Client: The target is an ArsR family transcriptional regulator from Methanomicrobiales: MTHSDDQSGYHRSEWRKISQDLTGREIVYFISGSPDGVRETKIKSFMHDVFRFSFSGSIEPHLEKIEKDGLISKETTRSGARIWHANHDKVIEMVTNELDEMKYREKELRELHAFLINTYGD

The starting nanobody, numbered sequentially along its chain, is: QVQLQESGGGLVQAGGSLRLSCAASGTIAGFANMGWYRQAPGKEREFVATINWAGSTKYADSVKGRFTISRDNAKNTVYLQMNSLKPEDTAVYYCAVSRRFFGPAEYWGQGTQVTVSS

Computed backbone of the complex, before any changes:
Amino acid sequence: MTHSDDQSGYHRSEWRKISQDLTGREIVYFISGSPDGVRETKIKSFMHDVFRFSFSGSIEPHLEKIEKDGLISKETTRSGARIWHANHDKVIEMVTNELDEMKYREKELRELHAFLINTYGD
Amino acid sequence: QVQLQESGGGLVQAGGSLRLSCAASGTIAGFANMGWYRQAPGKEREFVATINWAGSTKYADSVKGRFTISRDNAKNTVYLQMNSLKPEDTAVYYCAVSRRFFGPAEYWGQGTQVTVSS
């Protein structure tokens, strides 16, 4: 993942896709903040109660899309319940890369802002 | 809009207990994070405890083993059970909540005074 993705768009990171999808981002945050894992019913109630978002069908296909990105994995209990866990090393790597990208973007904007003030301001 | 109503503060002797409550009302039915902060006169506000939607808790080292945070999602309420209180626990205690799991609190209560006498 590189800064060139911002110019061309063809090498976007999977974290950027998830971070632009509000429901996906908050789900990953919830699971990542829950070291013991999270049941699917709890994820559903969280999204409903906190963000007033209701899934039109089962939540599992949405979670499976995130699982394909490597950020979460499921565990099936003896009773058949599904518990979702964050893949800690992968999430840390992706967040670290996003933090680096945000720092670069901040520097770009600060330079543009300074140029605009100097060129067109008082 | 969210309003936070804190209660349970007051004057207590060292070694005593208090239970703080903070009920959230308004258009938001739940919060990813709920927590307590405190500020003593002349000091910066400091973290005390948080509890997230999944029930996971964090505590400041100075209160571990003495304070217990809990929440009741149906009542949209967070509690702080404070045991074995010490004079250094004297502060204004603030409830704080956020819809986000990470990041700064979105809403703050007005605070409730806790005074621990020797």

Consultant: All structures and binding outcomes here are computed predictions, not measurements.

Client: The first step puts isoleucine in place of the binder's Phe102, a CDR3 residue resting on the target's Tyr29 and Gly33. Does that impair binding?

Consultant: Yes, predicted binding is impaired. The variant has no reliable bound arrangement, so its contacts are unknown. A branched aliphatic side chain may be a poor substitute for a flat ring against the target's Tyr29.

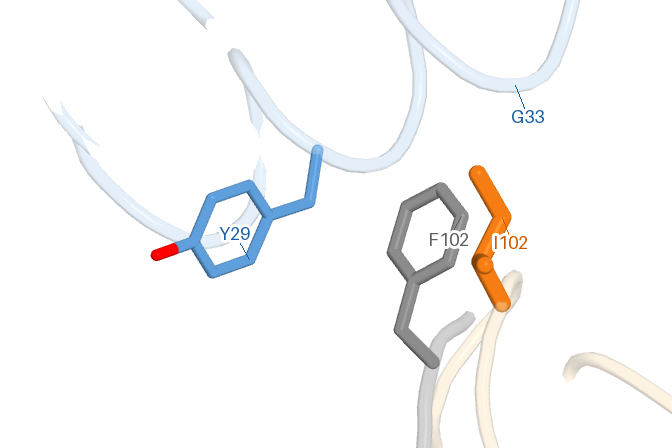
Isoleucine in place of binder Phe102 near target Tyr29 and Gly33, with the old side chain gray, the new one orange and target residues blue. Here and below, any dashes link polar atoms that lie close in one sampled model; only those that persist from model to model count as bonds in the text.

Client: What affinity change is expected with leucine in place of both Phe31 and Phe102 in the binder? Phe31, in CDR1, only grazes the target's Val50.

Consultant: A predicted decrease, with no dependable placement on the target. Losing the ring at 102 again is a plausible cause, though the two changes are not separated.

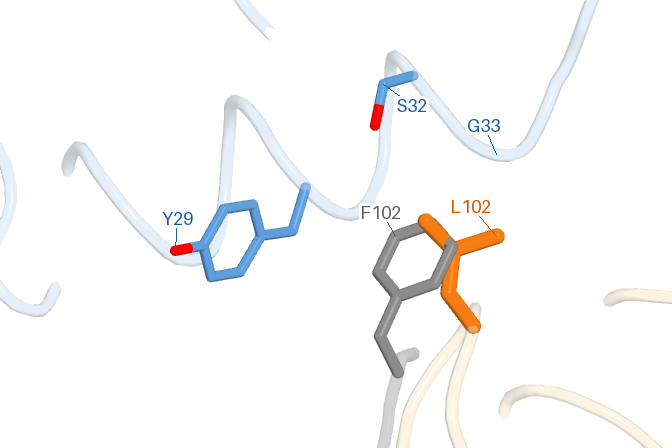
Leucine in place of binder Phe102, beside target Tyr29, Ser32 and Gly33.

Client: The binder's Arg100, in CDR3, forms a salt bridge with the target's Glu26 but lies near its like-charged Arg25. Does leucine in place of Arg100 give better affinity?

Consultant: No, poorer predicted affinity, and the binding mode is uncertain. The salt bridge may be worth more than relief from the repulsion.

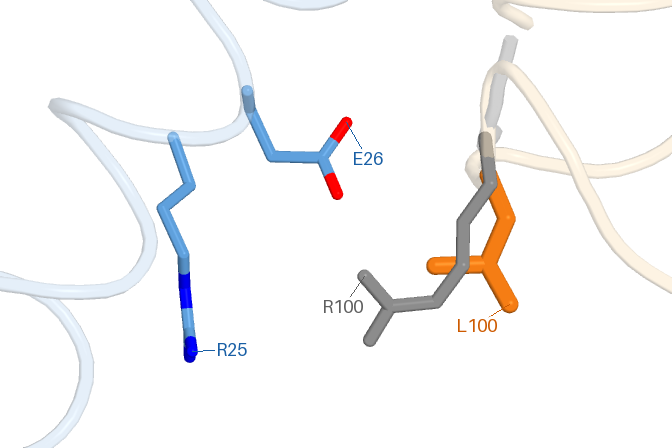
Leucine in place of binder Arg100, near target Arg25 and Glu26.

Client: Could you say whether glycine in place of the binder's Ala29, histidine in place of Gly30 and tryptophan in place of Phe102 are favourable together? Both CDR1 residues brush the target's Asp49, and Gly30 also its Val50.

Consultant: No, they are predicted to be unfavourable. No convincing complex emerges to show which change is responsible. The starting sequence remains the best design so far.

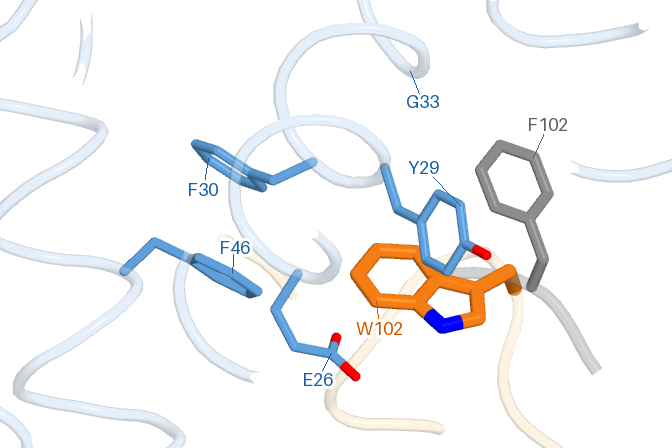
Tryptophan in place of binder Phe102, with target Tyr29, Phe30, Gly33 and Phe46.

Client: In CDR2, Trp53 lies against the target's Phe30, Lys42, Phe46, Asp49 and Val50, and Ala54 against its Phe30. Tyrosine in place of Trp53 with phenylalanine in place of Ala54: good idea or bad?

Consultant: Good idea; predicted affinity rises, and both changes carry forward. Tyr53 keeps the target's Phe30, Lys42 and Phe46, while Phe54 spreads over its Phe30, Gly33, Ser34, Val38 and Lys42. Binder Ala29 gains a backbone hydrogen bond with target Asp49, and binder Arg100 meets target Phe51. In exchange, binder Asn52 loses its hydrogen bond to the target's Gly33 backbone, and binder Phe101 and Phe102 leave target Tyr29. The smaller ring at 53 may fit better, but neither change can take the credit alone.

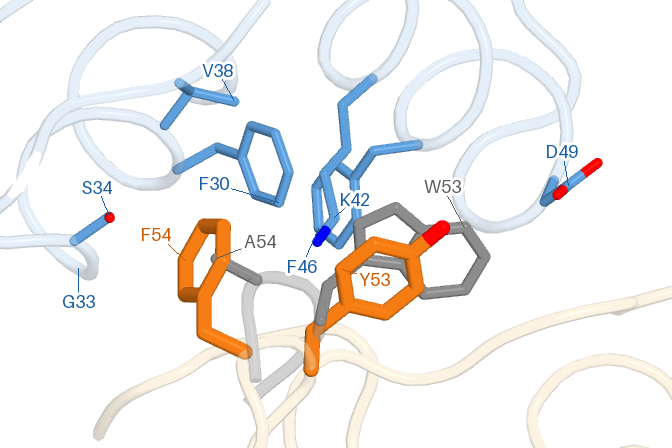
Tyrosine in place of binder Trp53 and phenylalanine in place of Ala54, with target Phe30, Val38, Lys42 and Phe46.

Client: Next the binder takes arginine in place of Lys58, serine in place of Phe101 and proline in place of Ala105. Only Phe101 has steady contacts, with the target's Phe30 and Phe46. Does this impair binding?

Consultant: No, it improves predicted binding, and all three join the best design so far. Ser101 hydrogen-bonds to the target's Glu26 through backbone and side chain, and touches its Tyr29. Binder Asn52 and Phe102 regain target Gly33 and Tyr29 respectively, although binder Arg100 loses its salt bridge and Gly30 its backbone bond to target Asp49. A small polar residue may suit this spot beside an acidic side chain. Arg58 and Pro105 make no lasting contact, but could contribute indirectly.

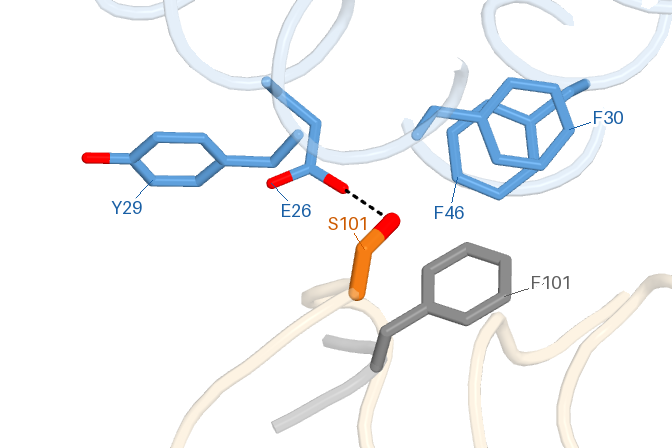
Serine in place of binder Phe101, with target Glu26, Tyr29, Phe30 and Phe46.

Client: What affinity change is expected from aspartate in place of the binder's Ile28 and glycine in place of Tyr53? Ile28 skims the target's Val50, while Tyr53 sits against its Phe30, Lys42 and Phe46.

Consultant: A large predicted decrease, without a trustworthy bound structure. Removing the ring probably leaves the target's aromatic patch uncovered, though the new charge at 28 may also matter.

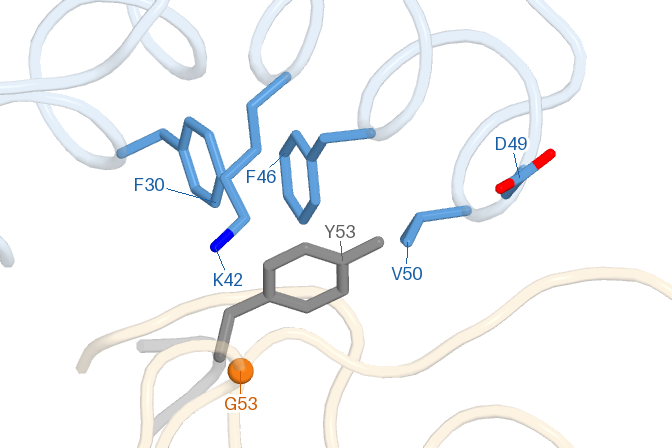
Glycine in place of binder Tyr53, overlaid on the earlier design's pose, near target Phe30, Lys42 and Phe46.

Client: Take tryptophan in place of the binder's Tyr53, leucine in place of Arg100 and phenylalanine in place of Ser101. Arg100 now only brushes the target's Glu26 and Phe51, while Ser101 bonds to that glutamate. Is affinity better than in the best design so far?

Consultant: No, predicted affinity is far poorer. Trp53 meets the target's Phe30, Phe46 and Val50, Leu100 its Phe51, and Phe101 its Phe30, Gly33 and Phe46. Hydrogen bonds to target Glu26 and Gly33 disappear, although binder Gly30 regains its backbone bond. The added hydrophobic contact apparently does not repay those losses.

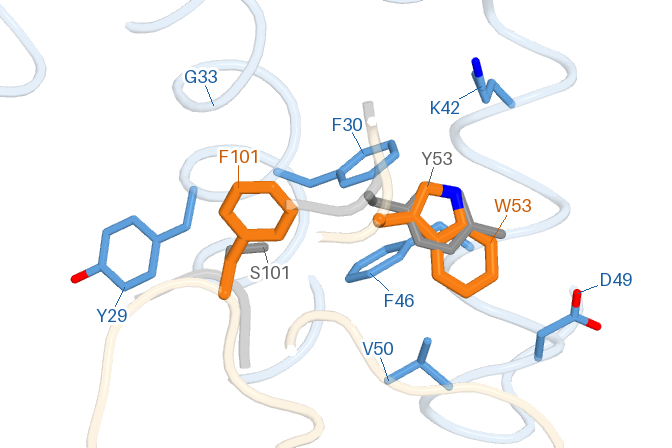
Tryptophan in place of binder Tyr53 and phenylalanine in place of Ser101, with target Phe30, Gly33, Phe46 and Val50.

Client: Is it favourable to put tryptophan in place of both Tyr53 and Phe54, which share the target's Phe30 and Lys42, and threonine in place of Ser101, the partner of its Glu26?

Consultant: No, the prediction is unfavourable. Both tryptophans reach the target's Phe30, but neither keeps its Lys42. Thr101 rests on target Tyr29 and Phe30 without bonding to Glu26, and binder Asn52 loses its bond to target Gly33. The combined bulk may shift the loops.

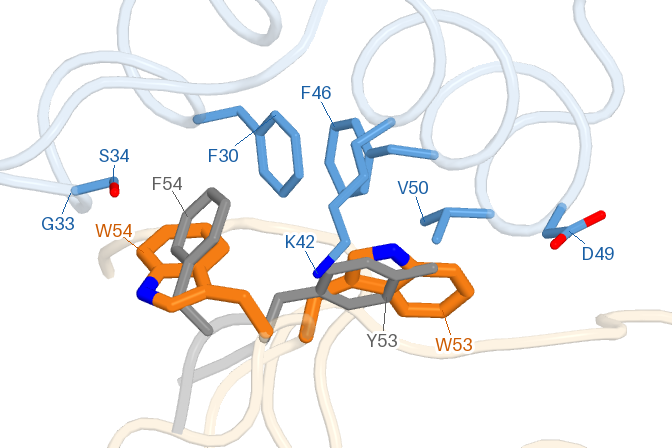
Tryptophan in place of binder Tyr53 and Phe54, with target Phe30, Ser34, Lys42 and Phe46.

Client: Leucine in place of the binder's Phe102, alone this time, where the ring leans on the target's Tyr29: good idea or bad?

Consultant: Bad idea; predicted binding drops sharply, and no clear docking arrangement remains. This suggests that hydrophobicity alone is not enough at 102.

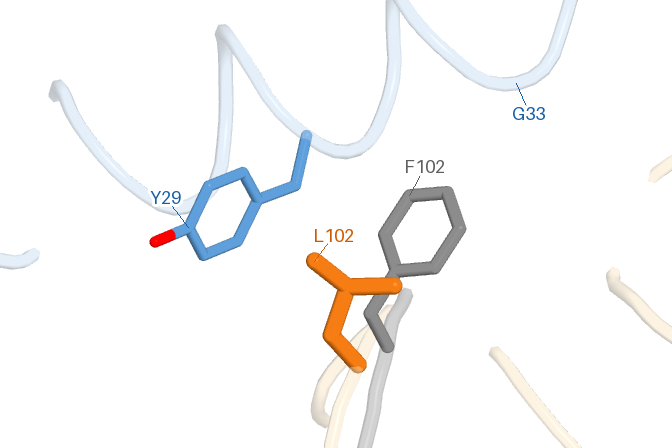
Leucine in place of binder Phe102, beside target Tyr29 and Gly33.

Client: Does serine in place of that same Phe102 impair binding?

Consultant: Yes, severely in the prediction, again with no reliable placement. A short polar side chain presumably cannot replace the broad face that phenylalanine offers the target's Tyr29.

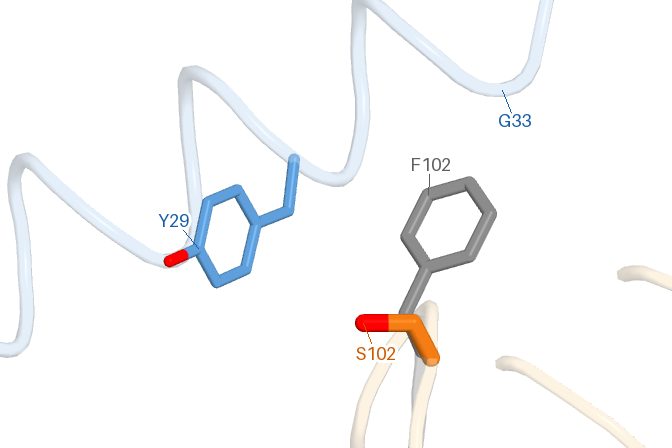
Serine in place of binder Phe102, overlaid on the earlier design's pose, beside target Tyr29 and Gly33.

Client: The binder's Ala32, in CDR1, sits against the target's Phe46. What affinity change is expected with threonine in place of Ala32?

Consultant: A large predicted decrease. Thr32 makes only glancing contact with the target's Phe46 and Val50, and binder Tyr53 also comes off Phe46. The space seems to fit a methyl group, so a branched side chain may push the surfaces apart.

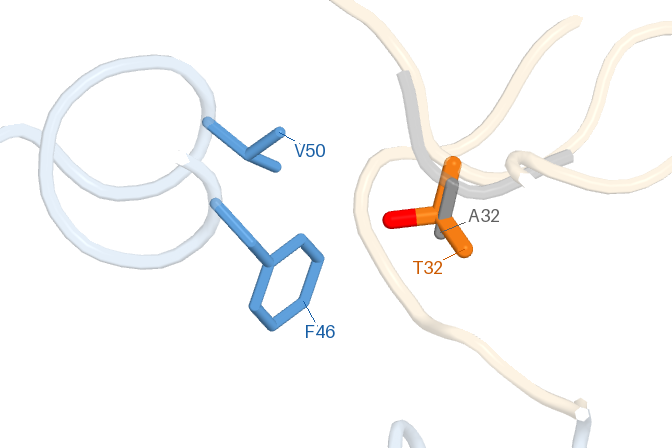
Threonine in place of binder Ala32, near target Phe46 and Val50.

Client: The binder's Ala29 now touches the target's Asp49, and Phe102 its Tyr29. Does glycine in place of Ala29, with valine in place of Phe102, give better affinity?

Consultant: No, much poorer predicted affinity. Val102 hardly reaches the target's Tyr29, and Gly29 only skims its Asp49, Val50 and Arg52. The backbone bond to target Arg52 passes from binder Thr27 to Ile28, while binder Asn52 and Phe54 lose target Gly33. Earlier steps make the missing ring a likely cause, though Gly29 may contribute.

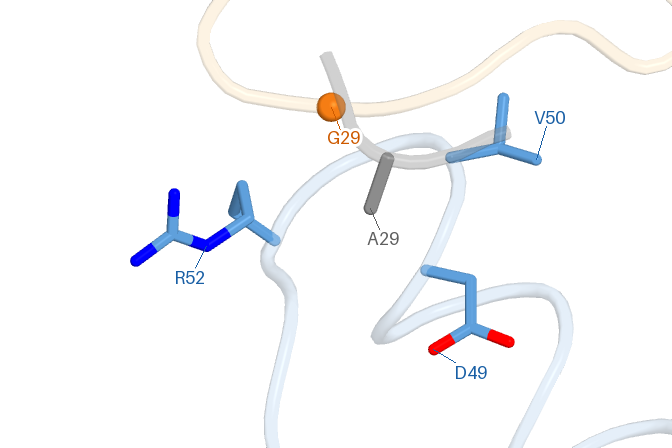
Glycine in place of binder Ala29, near target Asp49, Val50 and Arg52.

Client: Consider tryptophan in place of the binder's Tyr53, alanine in place of Phe54 and phenylalanine in place of Ser101. The first two currently cover the target's Phe30 and Lys42, and the serine bonds to its Glu26. Is restoring these starting residues favourable?

Consultant: No, it is predicted to be unfavourable. Trp53 hydrogen-bonds to the target's Ser45, Ala54 touches only its Phe30, and Phe101 meets its Tyr29, Phe30 and Phe46. Binder Asn52 gains a bond to target Ser34, and Arg100 recovers its salt bridge. These gains may not offset losing contact with target Lys42 and the serine's hydrogen bonds.

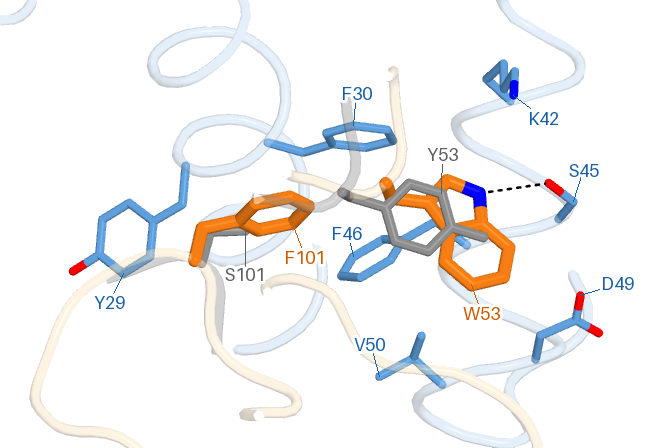
Tryptophan in place of binder Tyr53 and phenylalanine in place of Ser101, with target Tyr29, Phe30, Ser45 and Phe46.

Client: Glutamine in place of the binder's Ser101, which contacts the target's Glu26 and Tyr29: good idea or bad?

Consultant: Bad idea; modelled binding drops. Gln101 bonds to the backbone of the target's Phe30 instead. Binder Arg100 regains its salt bridge, but Asn52 loses target Gly33 and Phe102 loses target Tyr29. Small size therefore seems to matter here as well as polarity.

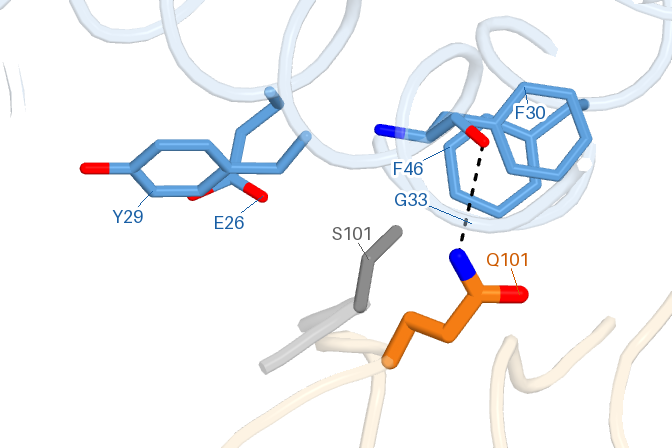
Glutamine in place of binder Ser101, with target Glu26, Tyr29, Phe30 and Gly33.

Client: Report the expected outcome of tyrosine in place of the binder's Phe54 and phenylalanine in place of Arg99. Phe54 spans the target's Phe30, Gly33, Ser34, Val38 and Lys42; Arg99, in CDR3, lies along its Val50 and Phe51.

Consultant: Likely much impaired relative to the best design so far. With no credible complex, contacts cannot explain the result or assign it to either change.

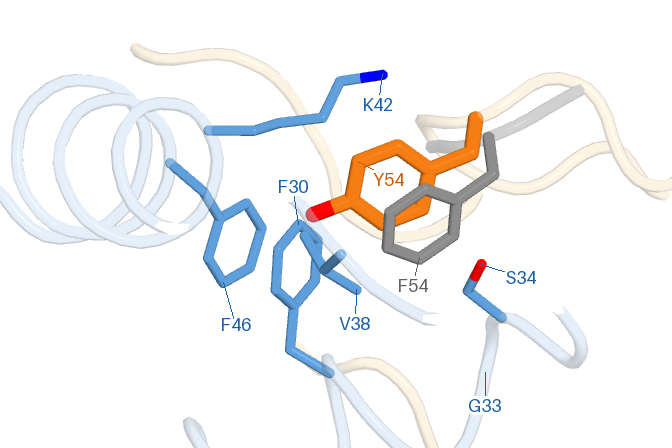
Tyrosine in place of binder Phe54, overlaid on the earlier design's pose, with target Phe30, Ser34, Val38 and Lys42.

Client: Does glycine in place of the binder's Phe54, on that same patch, impair binding?

Consultant: No, it greatly improves predicted binding, giving a new best design so far. Gly54 scarcely meets the target's Phe30 and Lys42, but binder Asn52 now settles on target Phe30 and hydrogen-bonds to Ser34. Binder Gly30 regains its backbone bond with target Asp49, while Ser101 loses its bonds to target Glu26. Glycine may let CDR2 seat more closely, which could be worth more than the ring's many contacts.

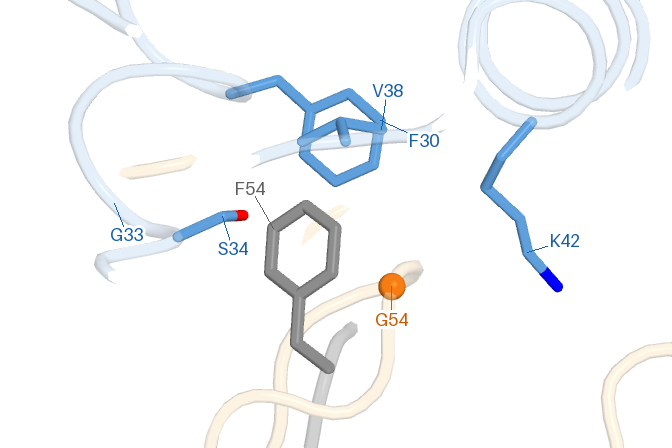
Glycine in place of binder Phe54, with target Phe30, Gly33, Ser34, Val38 and Lys42.

Client: What affinity change is expected with aspartate in place of that Gly54, with its faint contact to the target's Phe30 and Lys42?

Consultant: A large predicted decrease. Asp54 touches the target's Phe30 and hydrogen-bonds to its Ser34, but binder Asn52 no longer rests on Phe30. Holding a charged group against an aromatic surface may cost more than the new bond returns.

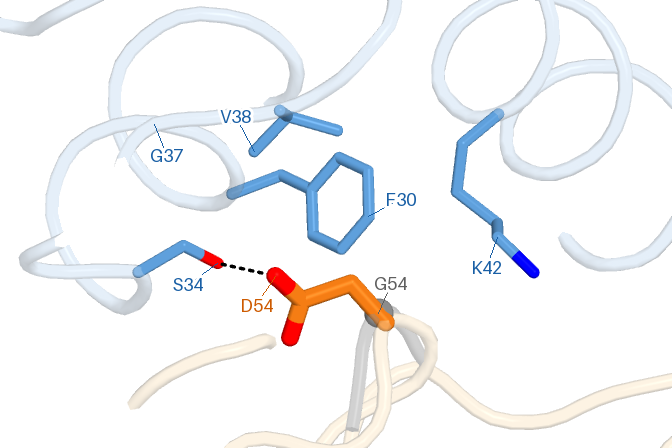
Aspartate in place of binder Gly54, with target Phe30, Ser34, Val38 and Lys42.

Client: Does leucine in place of both Ile28 and Phe31 give the binder better affinity? Ile28 now has no steady contact, and Phe31 just grazes the target's Val50.

Consultant: No, poorer predicted affinity. The Leu28 backbone bonds to the target's Arg52, and Leu31 still grazes its Val50. That valine gains contact with binder Tyr53 and loses it with Arg99. These small shifts do not clearly explain the decline.

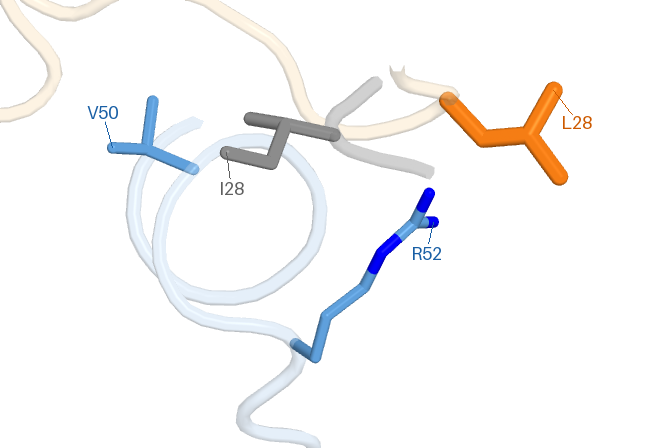
Leucine in place of binder Ile28, near target Val50 and Arg52.

Client: Which design is best overall?

Consultant: The one carrying Tyr53, Gly54, Arg58, Ser101 and Pro105. It has a confidently modelled interface and is predicted to bind far better than the start: QVQLQESGGGLVQAGGSLRLSCAASGTIAGFANMGWYRQAPGKEREFVATINYGGSTRYADSVKGRFTISRDNAKNTVYLQMNSLKPEDTAVYYCAVSRRSFGPPEYWGQGTQVTVSS

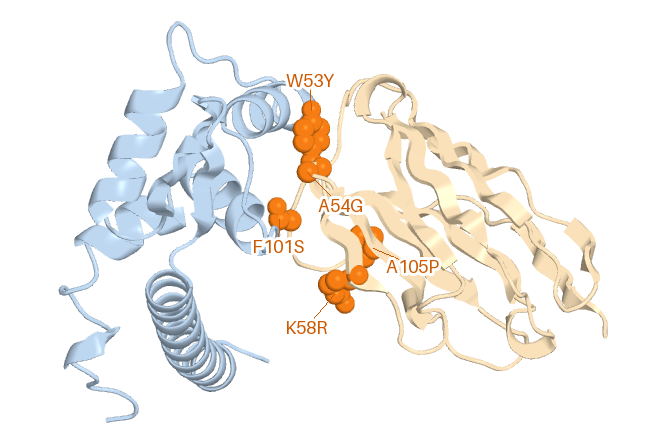
The whole final complex, with the target pale blue, the binder pale orange and side chains that differ from the start as orange spheres.

Client: What does this target want from a binder?

Consultant: The predictions favour a close fit over the target's helical Tyr29, Phe30 and Phe46, with polar contacts around them. The binder's Phe102 covers target Tyr29 and Gly33, and its small Ala32 fits against target Phe46. Binder Tyr53 lies across the target's Phe30, Lys42 and Phe46, hydrogen-bonding to its Asp49 and the backbone of Ser45. Glycine is favoured at 54, apparently leaving binder Asn52 room to engage target Phe30, Gly33 and Ser34.

Around that core, the predictions favour a small serine at 101 against target Tyr29 and arginine at 100 for the salt bridge to target Glu26. Binder Arg99 rests on target Val50, and binder Ala29 and Gly30 hold target Asp49. The binder's Arg58 and Pro105 have no separately established benefit.

The predictions argue against aliphatic residues or serine at 102, threonine at 32, aspartate at 54, leucine at 100 and glutamine at 101. Every combination that replaces Tyr53 also fares worse. Overall, they favour rings at 53 and 102 with small neighbours over added bulk across the interface.